Researcher: The target is a DUF2004 domain-containing protein from Rhodobacterales: MSNDEYETTAREAIKSLIGKPEGEDNVTLFLEHHLAELEPEYFSSTYGSTTPEATQIVDSLVFVHSWSSEDDGTVDVFDFSLPGSVTDYLLSVRFSGDEVKEISMES

The starting nanobody, numbered sequentially along its chain, is: QLQLVESGGGLVQAGGSMRLSCAASGFSDIFSVGWHRQAPGKQRELVAKIIGSYITYDDSVKGRFTISRDNTKNTVYLQMNSLKVEDTAVYYCAAVVESPRSFETYWGQGTQVTVSS

Modeller: Every structure and binding outcome here is computed rather than measured.

Researcher: What happens on changing the binder's threonine 105 to arginine, in CDR3?

Modeller: The design comes out ahead in the prediction. Thr105 hydrogen-bonds to the target's Asp25, whereas arginine forms a salt bridge with it. A positive charge probably suits this acidic spot better than a neutral hydroxyl. Arg105 joins the parent sequence, the running best on which each edit is made.

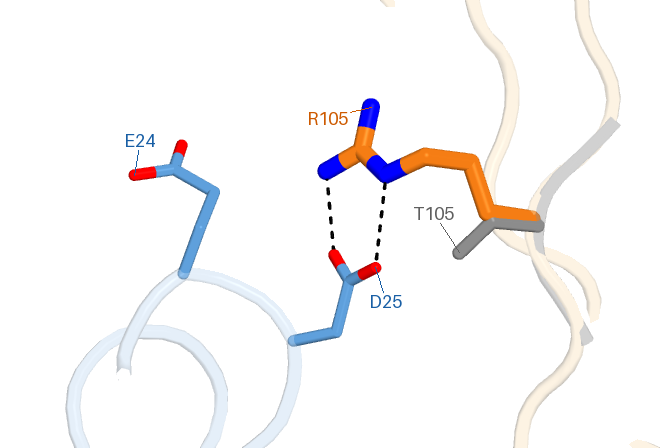
Threonine 105 to arginine beside target Glu24 and Asp25, with the old side chain gray, the new one orange and target residues blue. In every panel, a dashed line is a polar contact in that particular model; some don't hold up in repeat predictions, and the text doesn't count them.

Researcher: And proline 100 to glycine, also in CDR3?

Modeller: The modelled interaction gets stronger, and the edit is kept. Either residue only grazes the target's Ser107, but the binder's neighbouring Arg101 gains a backbone-to-backbone hydrogen bond with that serine. Removing proline's rigid ring may let the loop settle into this pairing.

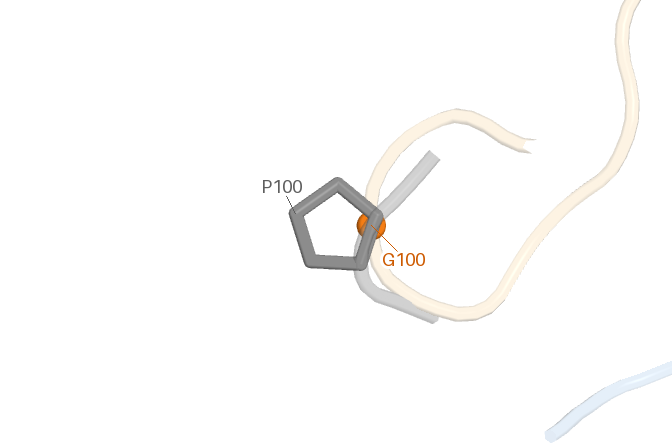
Proline 100 to glycine, with no target residue near enough to draw.

Researcher: What about serine 32 to alanine, in the binder's CDR1?

Modeller: It outperforms the parent sequence in silico and is carried forward. Serine and alanine both make only marginal contact with the target's Leu29, so the contacts do not explain the gain.

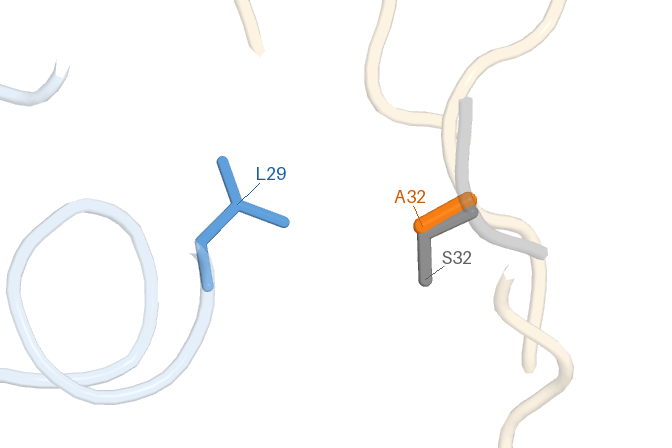
Serine 32 to alanine, with target Leu29.

Researcher: How does phenylalanine 103 to arginine fare in CDR3?

Modeller: It comes out far behind in the prediction, so Phe103 stays. The ring lies against the target's Leu29, Tyr89, Met105 and Glu106, while the arginine design has no reliably predicted binding arrangement. A charged group is probably ill suited to this largely hydrophobic patch.

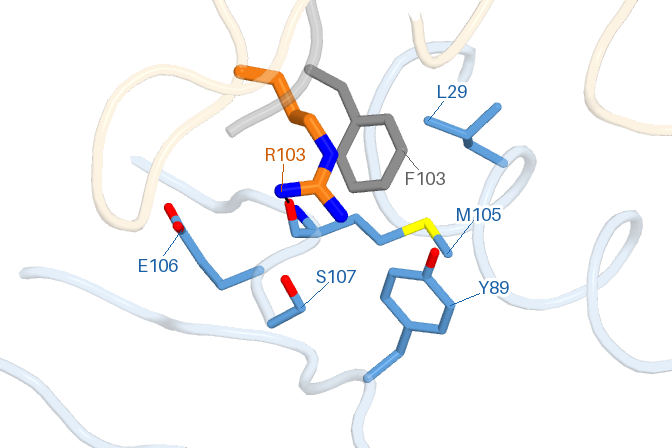
Phenylalanine 103 to arginine, with target Leu29, Tyr89, Met105, Glu106 and Ser107.

Researcher: And arginine 101 to serine, in the same loop?

Modeller: The prediction is about level. Serine gives up the salt bridge to the target's Glu106 but keeps the backbone hydrogen bond to Ser107, which suggests that this salt bridge adds little. The parent sequence retains Arg101.

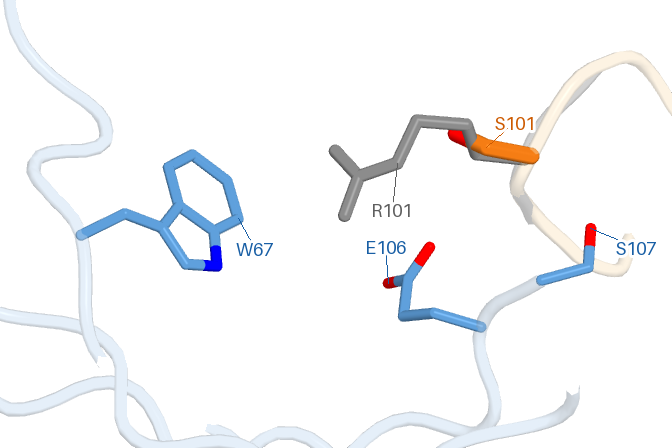
Arginine 101 to serine, with target Trp67, Glu106 and Ser107.

Researcher: What does serine 102 to glycine do, next door in CDR3?

Modeller: This design comes out ahead in the prediction and becomes the parent sequence. Both residues merely brush the target's Met105. Glycine might allow a more comfortable backbone turn, but the contacts themselves offer no explanation.

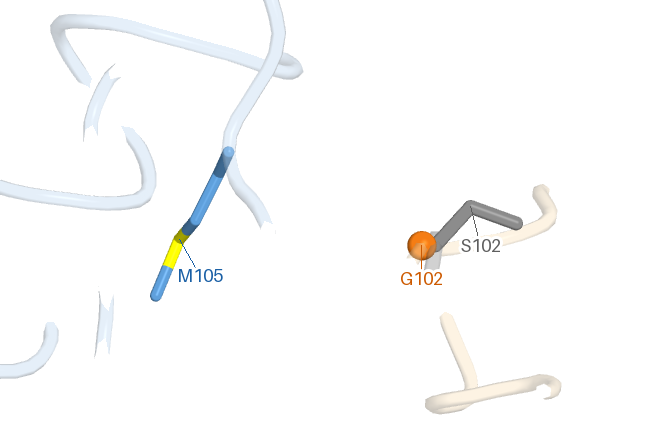
Serine 102 to glycine, with target Met105.

Researcher: In CDR2, what about tyrosine 54 to tryptophan?

Modeller: The modelled interaction is essentially unchanged, and Tyr54 stays. Tyrosine rests against Glu32, Leu35 and Ala36 on a target helix. Tryptophan keeps Leu35 and Ala36 but loses Glu32, so another aromatic ring seems an adequate substitute even without that contact.

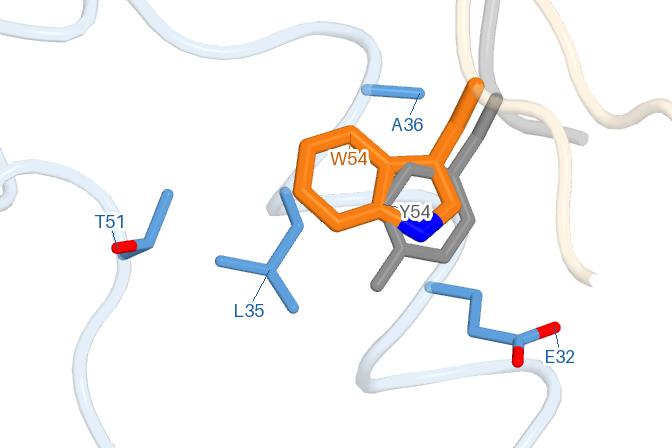
Tyrosine 54 to tryptophan, with target Glu32, Leu35, Ala36 and Thr51.

Researcher: How about glutamate 98 to glutamine, in CDR3?

Modeller: It underperforms in silico and is dropped. Glutamate hydrogen-bonds to the target's Tyr89 and Ser107 and also leans against Tyr89. Glutamine keeps only the bond to Ser107. The side chains are similar in size, so the carboxylate's charge or its way of accepting hydrogen bonds probably matters.

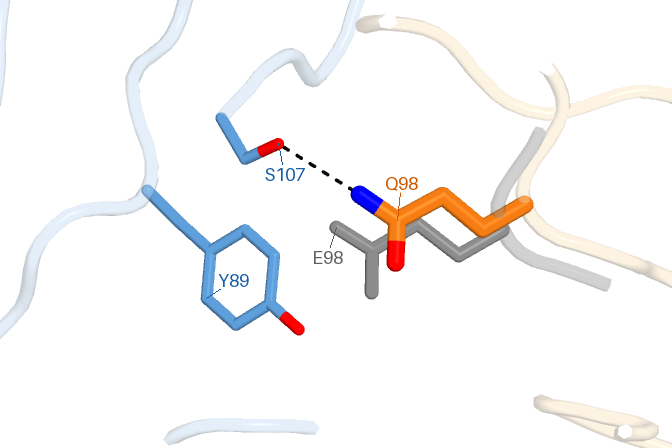
Glutamate 98 to glutamine, with target Tyr89 and Ser107.

Researcher: And tyrosine 54 to isoleucine, in CDR2?

Modeller: The modelled interaction gets weaker, so tyrosine remains. Isoleucine contacts the target's Leu35 and Ala36 but not Glu32, while the binder's Val96 gains a contact with target Leu29. Tryptophan also loses Glu32 without a penalty, so the likelier cause is the absence of a broad aromatic face.

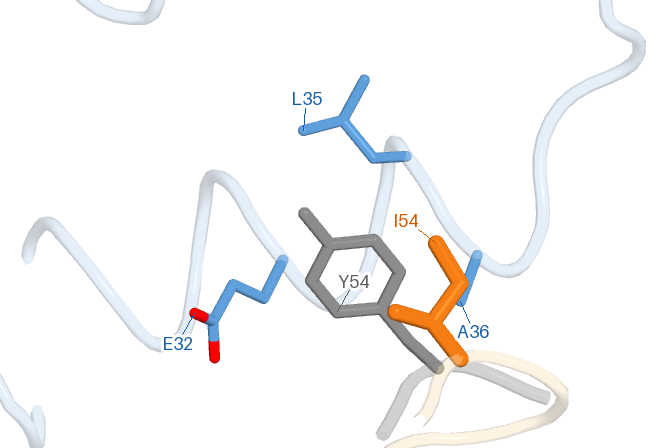
Tyrosine 54 to isoleucine, with target Glu32, Leu35 and Ala36.

Researcher: What comes of glutamate 98 to methionine, in CDR3?

Modeller: The design comes out behind in the prediction and is set aside. Methionine still lies against the target's Tyr89, but the hydrogen bonds to Tyr89 and Ser107 disappear. Both glutamine and methionine lack the charge and the bond to Tyr89, which suggests that this polar pairing is what glutamate contributes.

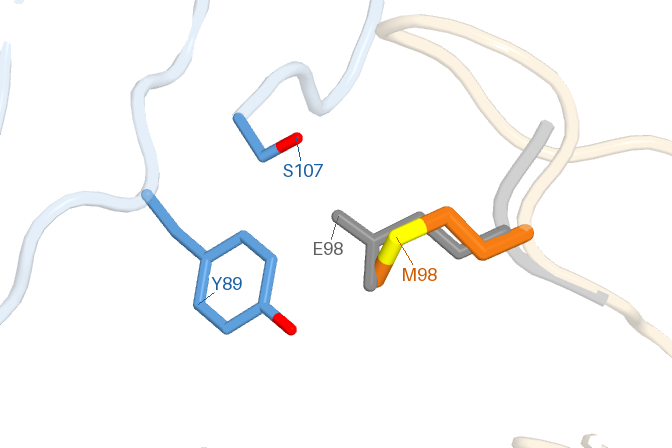
Glutamate 98 to methionine, with target Tyr89 and Ser107.

Researcher: In CDR1, what happens with phenylalanine 31 to serine?

Modeller: The modelled interaction gets much weaker, and Phe31 is retained. Its ring nestles among the target's Leu29, His33, Tyr89 and Met105, whereas serine makes no lasting contact with the target. A small polar side chain presumably leaves that surface uncovered.

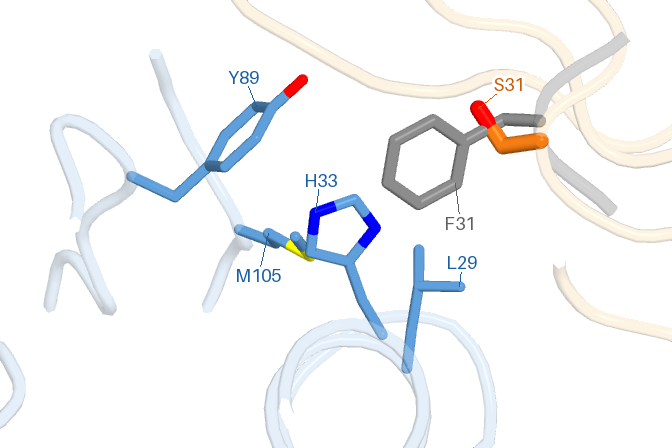
Phenylalanine 31 to serine, with target Leu29, His33, Tyr89 and Met105.

Researcher: And phenylalanine 103 to serine, in CDR3?

Modeller: It underperforms by a wide margin in silico and is not kept. In the current parent sequence, Phe103 presses against the target's Leu29, Tyr89 and Met105. With serine, the nanobody cannot be placed on the target with any certainty. Since serine is uncharged, losing the hydrophobic ring may be the problem it shares with arginine.

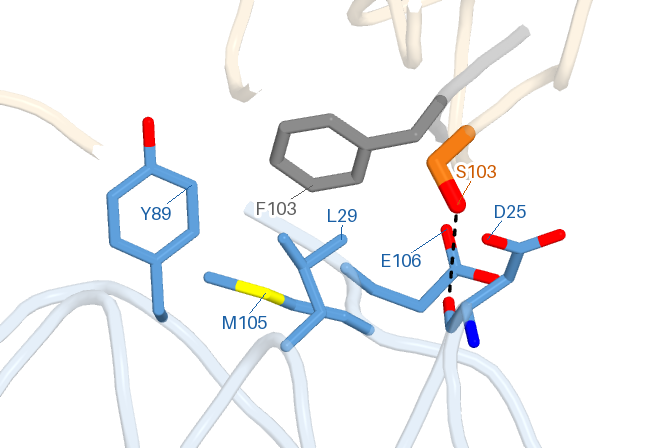
Phenylalanine 103 to serine, with target Asp25, Leu29, Tyr89, Met105 and Glu106.

Researcher: What about glycine 52 to arginine, in CDR2?

Modeller: That comes out behind in the prediction, so glycine stays. Gly52 hardly reaches the target's Glu37. Arginine lies against it, though without a salt bridge, and the binder's Phe31 loses its contact with target Tyr89. The added bulk may shift the binder enough to disturb more valuable packing.

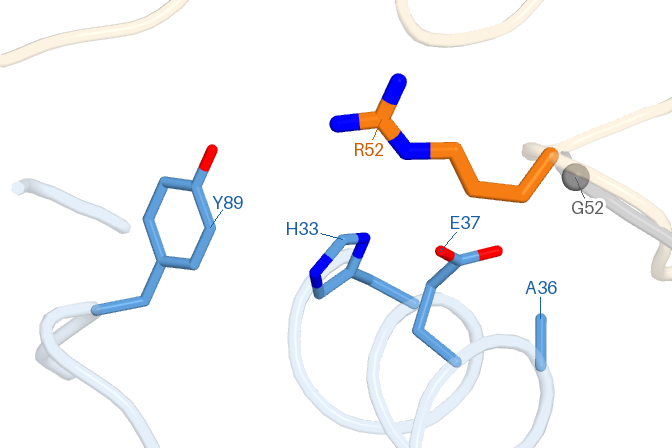
Glycine 52 to arginine, with target His33, Ala36, Glu37 and Tyr89.

Researcher: How does phenylalanine 103 to tyrosine do in CDR3?

Modeller: The modelled interaction gets far weaker, and the edit is discarded. Phenylalanine's fit against the target's Leu29, Tyr89 and Met105 gives way to an arrangement too uncertain to interpret. Tyrosine adds only a hydroxyl, so the site may have no room or partner for it. Like arginine and serine, it brings polarity to a position that seems to need a nonpolar ring.

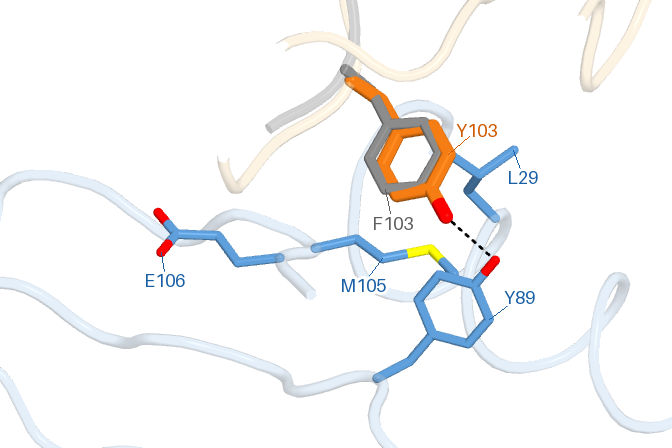
Phenylalanine 103 to tyrosine, with target Leu29, Tyr89, Met105 and Glu106.

Researcher: And phenylalanine 31 to histidine, in CDR1?

Modeller: It comes out far behind in the prediction, leaving the parent sequence as it is. Histidine touches and hydrogen-bonds to the target's His33 but loses Leu29, Tyr89 and Met105. The binder's Ile51 also loses contact with His33. The new hydrogen bond apparently cannot make up for the lost hydrophobic packing.

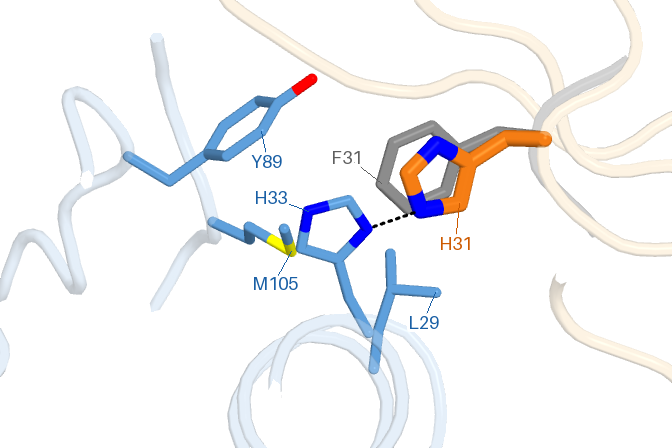
Phenylalanine 31 to histidine, with target Leu29, His33, Tyr89 and Met105.

Researcher: What about phenylalanine 31 to leucine?

Modeller: This design underperforms heavily in silico, so Phe31 stays. Leucine holds on to the target's Leu29 and His33 but loses Tyr89 and Met105, as serine and histidine do. Being hydrophobic seems insufficient without the phenyl ring's reach.

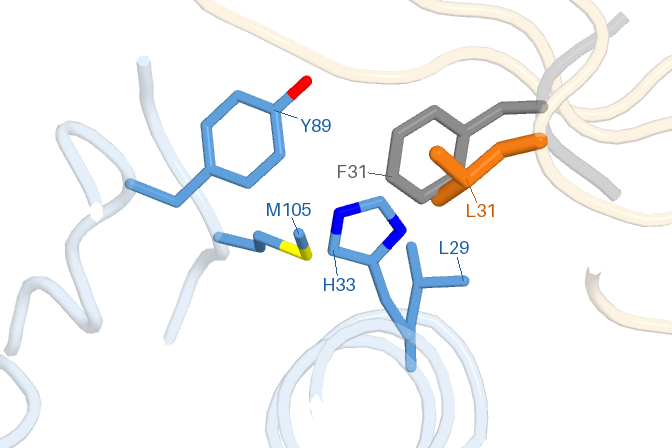
Phenylalanine 31 to leucine, with target Leu29, His33, Tyr89 and Met105.

Researcher: Which design is best overall?

Modeller: The one combining serine 32 to alanine, proline 100 to glycine, serine 102 to glycine and threonine 105 to arginine. It comes out far ahead of the start in the prediction, with a confidently modelled interface.

Its sequence is: QLQLVESGGGLVQAGGSMRLSCAASGFSDIFAVGWHRQAPGKQRELVAKIIGSYITYDDSVKGRFTISRDNTKNTVYLQMNSLKVEDTAVYYCAAVVESGRGFERYWGQGTQVTVSS

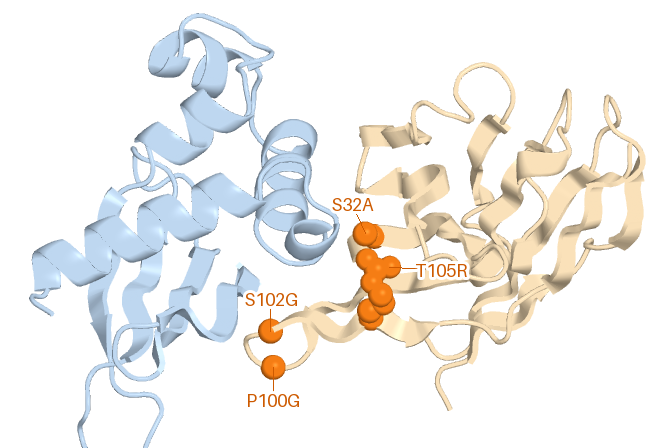
The whole final complex, with the target pale blue, the binder pale orange and side chains that differ from the start as orange spheres.

Researcher: What does this target want from a binder?

Modeller: Above all, the predictions favor phenylalanine at binder positions 31 and 103, covering the target's Leu29, Tyr89 and Met105. Around them, they favor glutamate at 98 to hydrogen-bond with Tyr89 and Ser107, an aromatic ring at 54 against Leu35 and Ala36, and arginine at 105, which in the final model forms salt bridges with both Glu24 and Asp25. The binder's Lys49 and Thr56 also engage target Glu32, and its His36 bonds to Glu24, though no edit tests them.

Alanine at binder position 32 and glycine at 100 and 102 are preferred despite scant contact, while 101 tolerates serine, which keeps the backbone bond. The predictions disfavor smaller or more polar replacements for either phenylalanine, glutamine or methionine at 98, isoleucine at 54, and a bulky arginine at 52.